Tuning a minibinder against L-2-amino-thiazoline-4-carboxylic acid hydrolase

The target is the enzyme L-2-amino-thiazoline-4-carboxylic acid hydrolase, or possibly one domain of it, with this sequence: MKYAGMSFGMWVLFSGSFQKQLTAVLGYDAATAKAITKKAKPKYKAIIADLPEFEKADRFKMNIVNCAMLGAFILSMPQRPEVDRLTDYYAKAMMTAPMQWFCRKSGKSKFTAKDIAAMKATAALNAADRNPYSWNMEFYEYPDGSGYEGRFTKCGICVLMKELGLYDLAPALCRLDYTMSEAGGVTNFVRQYTLASGGPYCDCGYKKKG

Its binding site is mostly helical. It brings together a largely nonpolar stretch from G5 to L13, a lysine- and arginine-bearing region from K56 to M62, and a helical face running from A97 through W101 to K105.

The binder has 76 residues and meets the site with its first two helices. It starts as: SPSLSKKLIRKARRIIRAAIDFYLDLFGRKGLPDFVDDLVDFGASYYKERLPGISIRTLKRQLQKIADEVVRDIFQ

Co-folded model of the target and the binder:
Amino acid sequence: MKYAGMSFGMWVLFSGSFQKQLTAVLGYDAATAKAITKKAKPKYKAIIADLPEFEKADRFKMNIVNCAMLGAFILSMPQRPEVDRLTDYYAKAMMTAPMQWFCRKSGKSKFTAKDIAAMKATAALNAADRNPYSWNMEFYEYPDGSGYEGRFTKCGICVLMKELGLYDLAPALCRLDYTMSEAGGVTNFVRQYTLASGGPYCDCGYKKKG
Amino acid sequence: SPSLSKKLIRKARRIIRAAIDFYLDLFGRKGLPDFVDDLVDFGASYYKERLPGISIRTLKRQLQKIADEVVRDIFQ
């Protein structure tokens, strides 16, 4: 994958927040946080370079690029964080003002006919295992009309985190789904299992706020 | 009248380019004009809060010009 488009944009939009939260959440002083960020950039670019190109219609490109960035920061830390601390760090680092704005805009389109058609198209594209770093997703509308879920039998975060030697930290990224749903203000996120925690699948459910 | 400095214009262009590149990777060209309108409105509010001496009209005008240039550069 080239360092251009989304992979470039991800770094530009979030690296400042990732650096700030090294101090605010993980307790590094400003000089150390800056040094970590400086080391993380070339590692991120190297991880991106080793990823395959994603099909344009594959909506999970954002998720794997974001995972690559977090992985690069973890690998640049002088000490490996505990998963609970990493979970808090990641959620706060991602919740920039632009990201909150994006979550609110995305929430306004939830449950529309276009949204459901896009979810069905995603399930069709991601039914075949064409990209080892993408997701395999099934799509289910709840019978009572309360919402829908994407059900994942392969998770690109799990694949990449395992390759980086960080698989035990993969659960830290799963919390972001709840954080994004809260920021959007339209859905209640519901889930029973994650693949990262050894579950049979990952069920990312979205229920209408009542 | 007060306006964004050359330094702030360069910074805003980089951020606007990043946001548009991000959008295009997710959604392609569909809805890009509406996204750009919303991005300019968001950016104008962001800068108005931090630079209250610049009018919101001036901020929207400058940010719209930057966004139009970025879109043109991407599709040439």

All structures and binding outcomes here come from computational prediction, with nothing measured by experiment. Each mutant is compared with the parent sequence, meaning the best design so far, and only mutations predicted to be beneficial are carried forward.

Q: What does G28A do in the loop after the binder's first helix?

A: It is predicted to be neutral. Binder G28 only grazes target K56, and alanine makes no lasting contact, so the extra methyl group appears to add nothing to the interface.

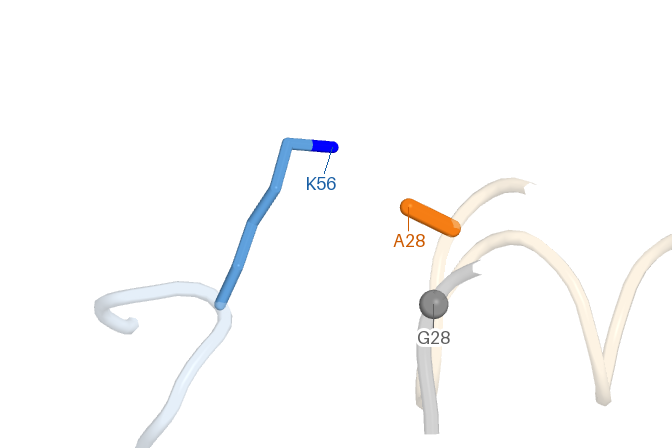
G28A is shown near target K56, with the old side chain in gray, the new one in orange and the target's residues in blue. Only one of the repeated predictions is pictured each time, with dashes for its possible hydrogen bonds; the text follows the consensus of the predictions, so the two can differ.

Q: How does A19I, in the first helix, fare?

A: This mutation is predicted to be strongly beneficial and joins the parent sequence. Alanine hardly reaches target L13, whereas isoleucine rests against it, probably filling a gap with nonpolar surface. Elsewhere, binder F35 gains contact with target K105, while binder L26 loses target M62.

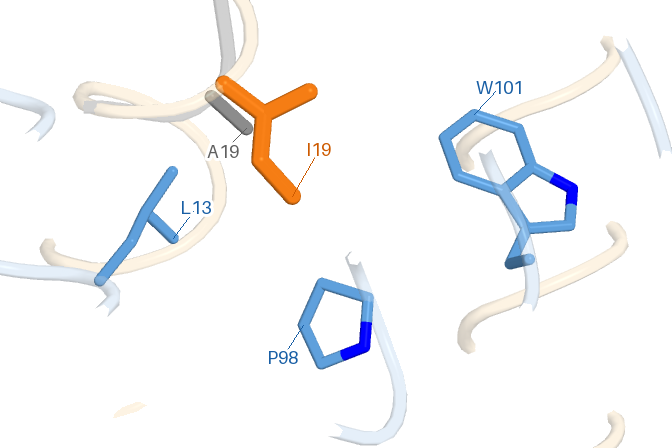
A19I is shown with target L13, P98 and W101.

Q: What happens with F35R, in the second helix?

A: The effect is predicted to be strongly deleterious. Binder F35 lies against target W101 and K105, where its ring suits the tryptophan and the lysine's hydrocarbon stem. The mutant cannot be placed reliably on the target, so its contacts are unknown, but a charged group is plausibly a poor substitute for that ring.

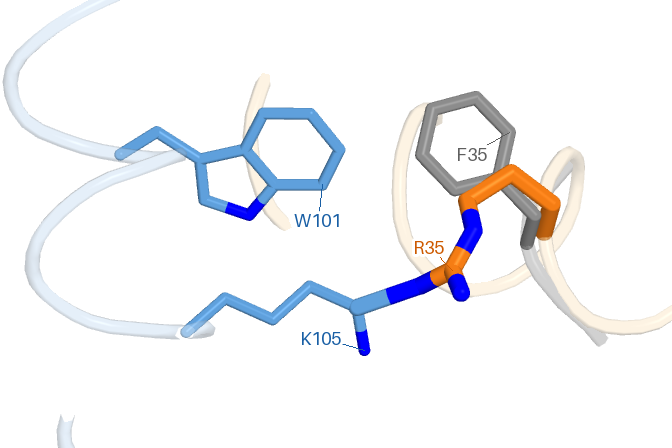
F35R is shown with target W101 and K105.

Q: And L24P, late in the first helix?

A: Proline here is predicted to be deleterious. The leucine has no stable target contact and proline merely brushes target K56, so contacts do not explain the result. A likely cause is disruption of the helix, since proline lacks the backbone amide hydrogen used in helical hydrogen bonding.

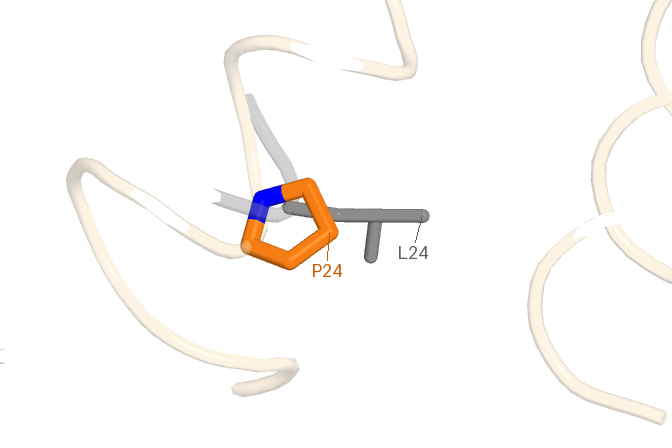
L24P is shown with no target residue near enough to draw.

Q: What comes of D21V, also in the first helix?

A: It is predicted to be beneficial, and the mutant becomes the parent sequence. Both side chains sit against target G5, so the partner is unchanged. Glycine offers no side chain to pair with a charge, and valine may cover this spot without the cost of stripping water from a carboxylate.

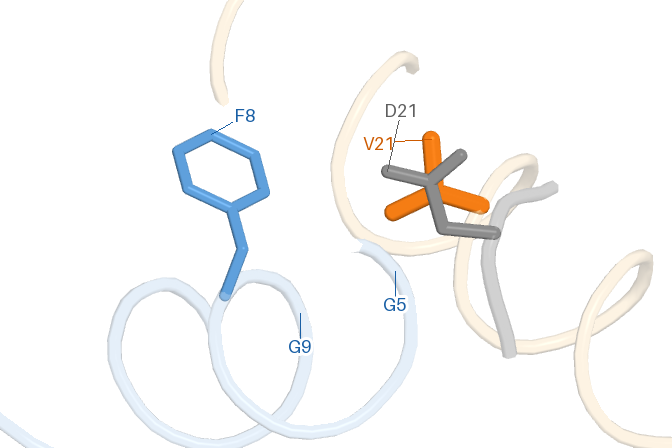
D21V is shown with target G5, F8 and G9.

Q: How does the binder respond to F42I in its second helix?

A: The mutation is predicted to be strongly deleterious. Binder F42 spans target A97, P98 and W101, but isoleucine reaches only W101. Being hydrophobic seems insufficient here without the breadth of the ring.

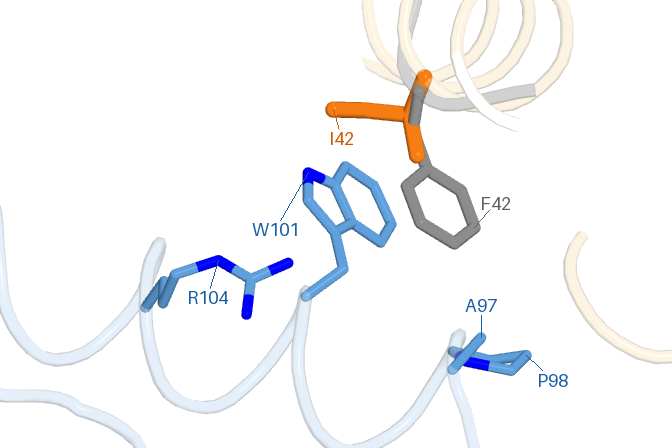
F42I is shown with target A97, P98, W101 and R104.

Q: What does the same exchange do in the first helix, as F22I?

A: Here it is predicted to be beneficial, and it is kept. The phenylalanine touches target M6, M10 and M62. Isoleucine retains M6 and trades the others for target G9 and L13, while binder I15 also comes against L13. The smaller, branched side chain may let the binder's helix settle more snugly along the target's.

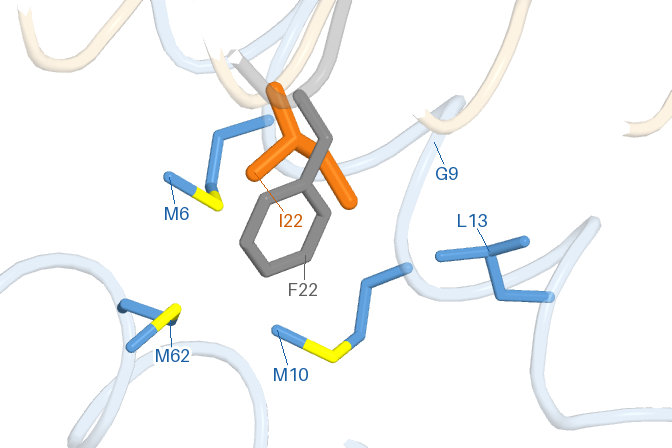
F22I is shown with target M6, G9, M10, L13 and M62.

Q: What follows from D25E, near the end of the first helix?

A: The longer acid is predicted to be neutral. Binder D25 lies against target M6 and forms both a backbone hydrogen bond and a salt bridge with target K61. Glutamate loses the salt bridge, keeps the rest and adds a hydrogen bond to the M6 backbone. Binder F35 also gains target F102, while binder I22 loses target L13. These gains and losses seem to cancel.

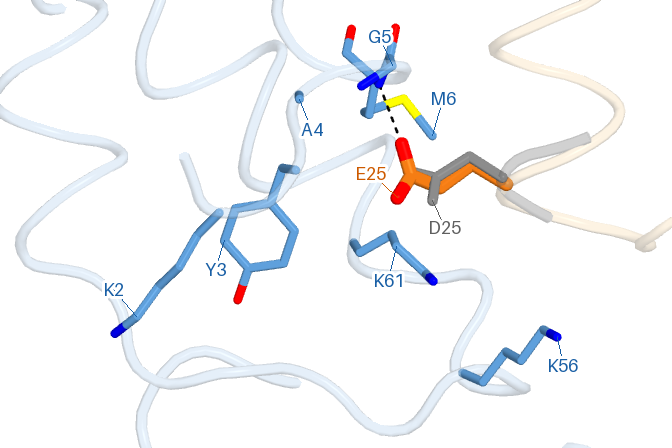
D25E is shown with target residues including G5, M6, K56 and K61.

Q: How does D38W, in the second helix, turn out?

A: It is predicted to be strongly deleterious. Binder D38 forms a salt bridge with target K105. Tryptophan instead leans on target A97, P98 and W101, and the binder shifts. Along the first helix, new contacts form with target F8, V12 and F102, but binder R14, I15 and A18 lose target V12, L13 and G9, respectively. The new packing apparently cannot repay the lost charge pair and the displacement.

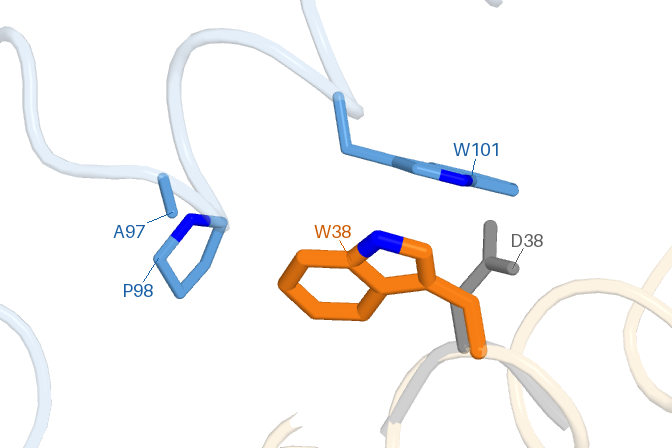
D38W is shown with target A97, P98 and W101, with the old binder laid onto the new pose.

Q: What is the effect of A18R, midway along the first helix?

A: Arginine is predicted to be strongly deleterious. Binder A18 nestles among target G9, V12 and L13, whereas the mutant yields no trustworthy bound arrangement. The helices probably approach too closely here to admit a long, charged side chain.

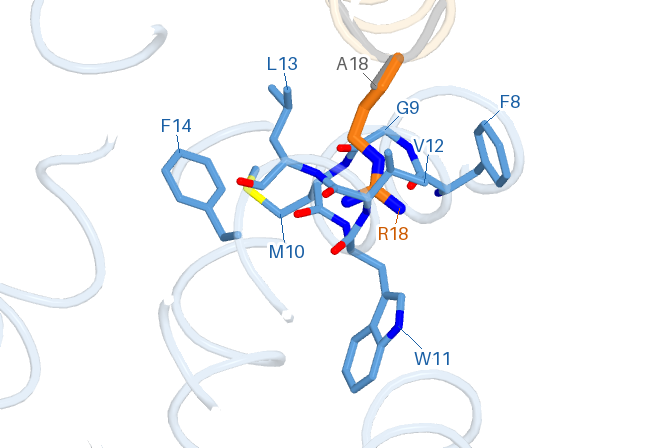
A18R is laid onto the earlier design's pose, with target residues including G9, V12 and L13.

Q: What about R14K, a helical turn earlier?

A: This exchange is predicted to be neutral. Arginine and lysine both rest on target V12, presumably through the hydrocarbon stem that each provides.

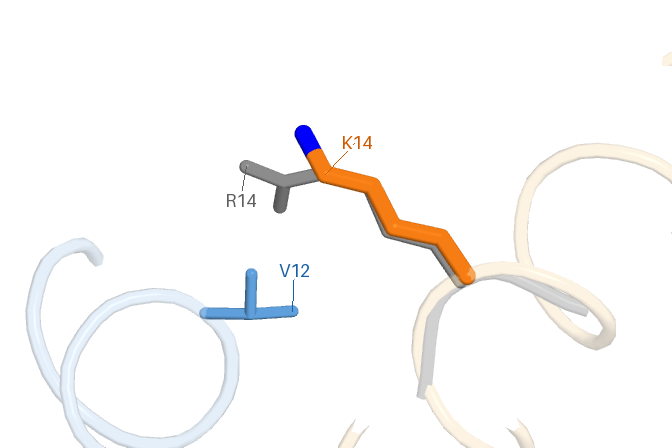
R14K is shown with target V12.

Q: How does D25F compare with the parent sequence?

A: The mutation is predicted to be strongly deleterious. Phenylalanine presses against target M6 and K61, but aspartate's hydrogen bond and salt bridge to K61 disappear. Since glutamate is tolerated without the salt bridge, the position seems to favor an acidic, hydrogen-bonding residue more than that particular charge pair. The ring's bulk may also count against it.

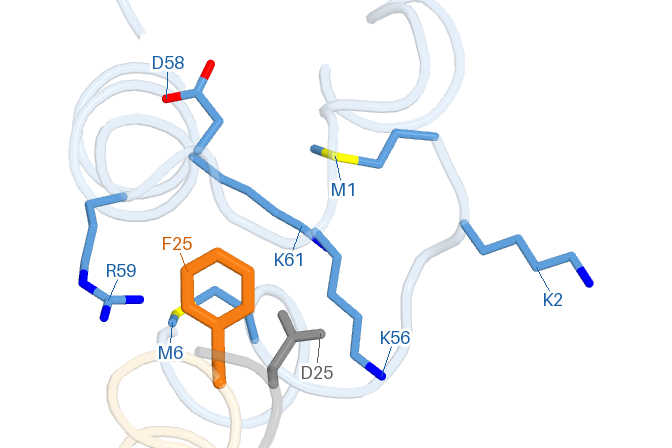
D25F is shown with target residues including M6, K56, R59 and K61.

Q: What does A18T do in the first helix?

A: It is predicted to be deleterious. Threonine keeps alanine's contacts with target G9, V12 and L13, and binder D25 gains target G5. However, binder R14, I19 and F27 lose target V12, P98 and R59, respectively. Even modest added bulk may wedge the surfaces apart, which fits the larger penalty for arginine.

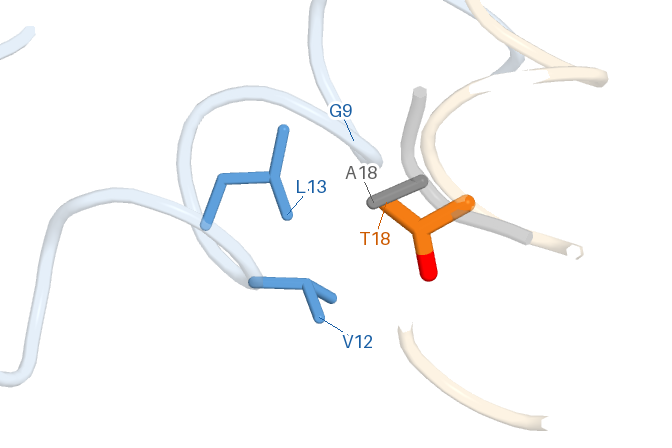
A18T is shown with target G9, V12 and L13.

Q: How does F42M fare in the second helix?

A: Methionine is predicted to be deleterious. Like isoleucine, it holds target W101 but gives up phenylalanine's contacts with target A97 and P98, again suggesting that the broad ring matters. The contacts do not explain why its penalty is milder than isoleucine's.

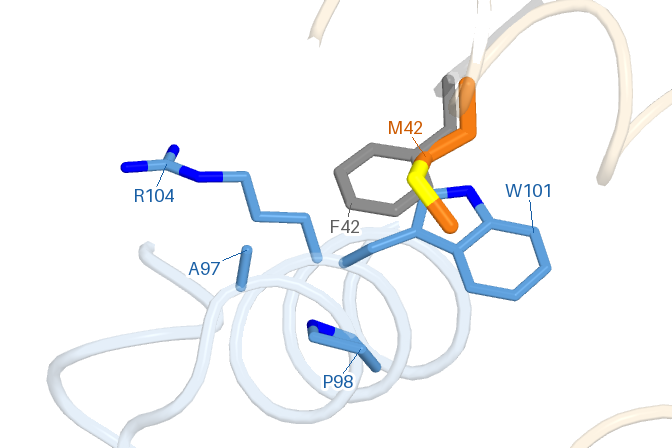
F42M is shown with target A97, P98, W101 and R104.

Q: What results from R17K, in the first helix?

A: The change is predicted to be neutral. Arginine only skims target F8 and lysine lies more fully against it, but that contact appears to contribute little, and the positive charge is preserved.

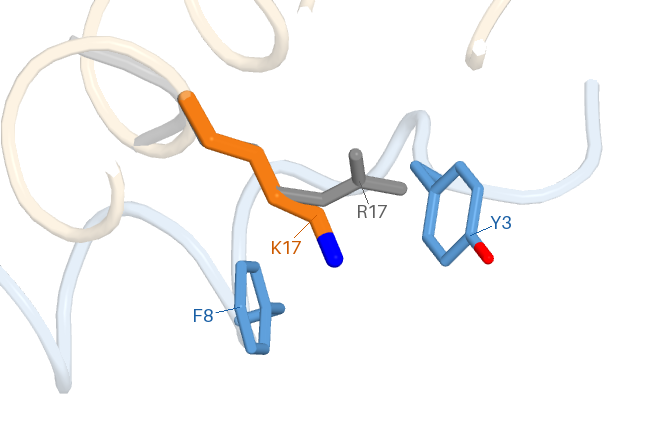
R17K is shown with target Y3 and F8.

The best design overall carries A19I, D21V and F22I. It is predicted to be far better than the start, with a confidently modelled interface, and its sequence is: SPSLSKKLIRKARRIIRAIIVIYLDLFGRKGLPDFVDDLVDFGASYYKERLPGISIRTLKRQLQKIADEVVRDIFQ

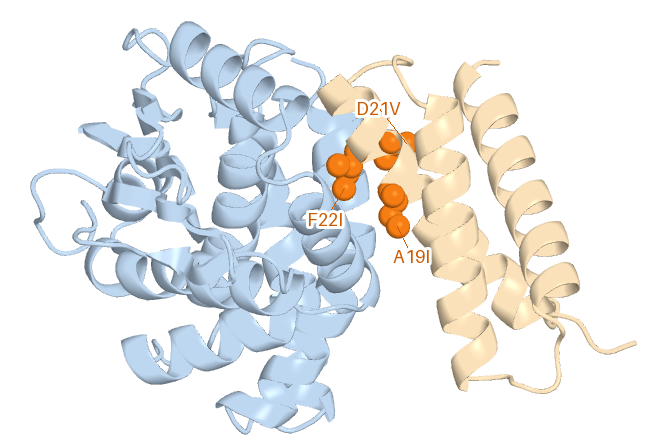
The whole final complex is shown with the target in pale blue, the binder in pale orange and the side chains that differ from the start as orange spheres.

Against this target, the predictions favor a close-fitting nonpolar face on the binder's first helix: isoleucine at 19 against target L13 and P98, valine at 21 over target G5, and isoleucine at 22 against target M6, G9 and L13. Binder position 18 does best as a small alanine, and position 25 as an acid that can hydrogen-bond near target M6 and K61. On the second helix, they favor phenylalanines at 35 and 42 around target W101, with aspartate at 38 pairing with target K105.

Conservative changes at binder positions 14, 17 and 28 make little predicted difference. The changes to avoid are extra bulk at 18, proline at 24, large aromatics in place of the acids at 25 and 38, arginine at 35 and loss of the ring at 42.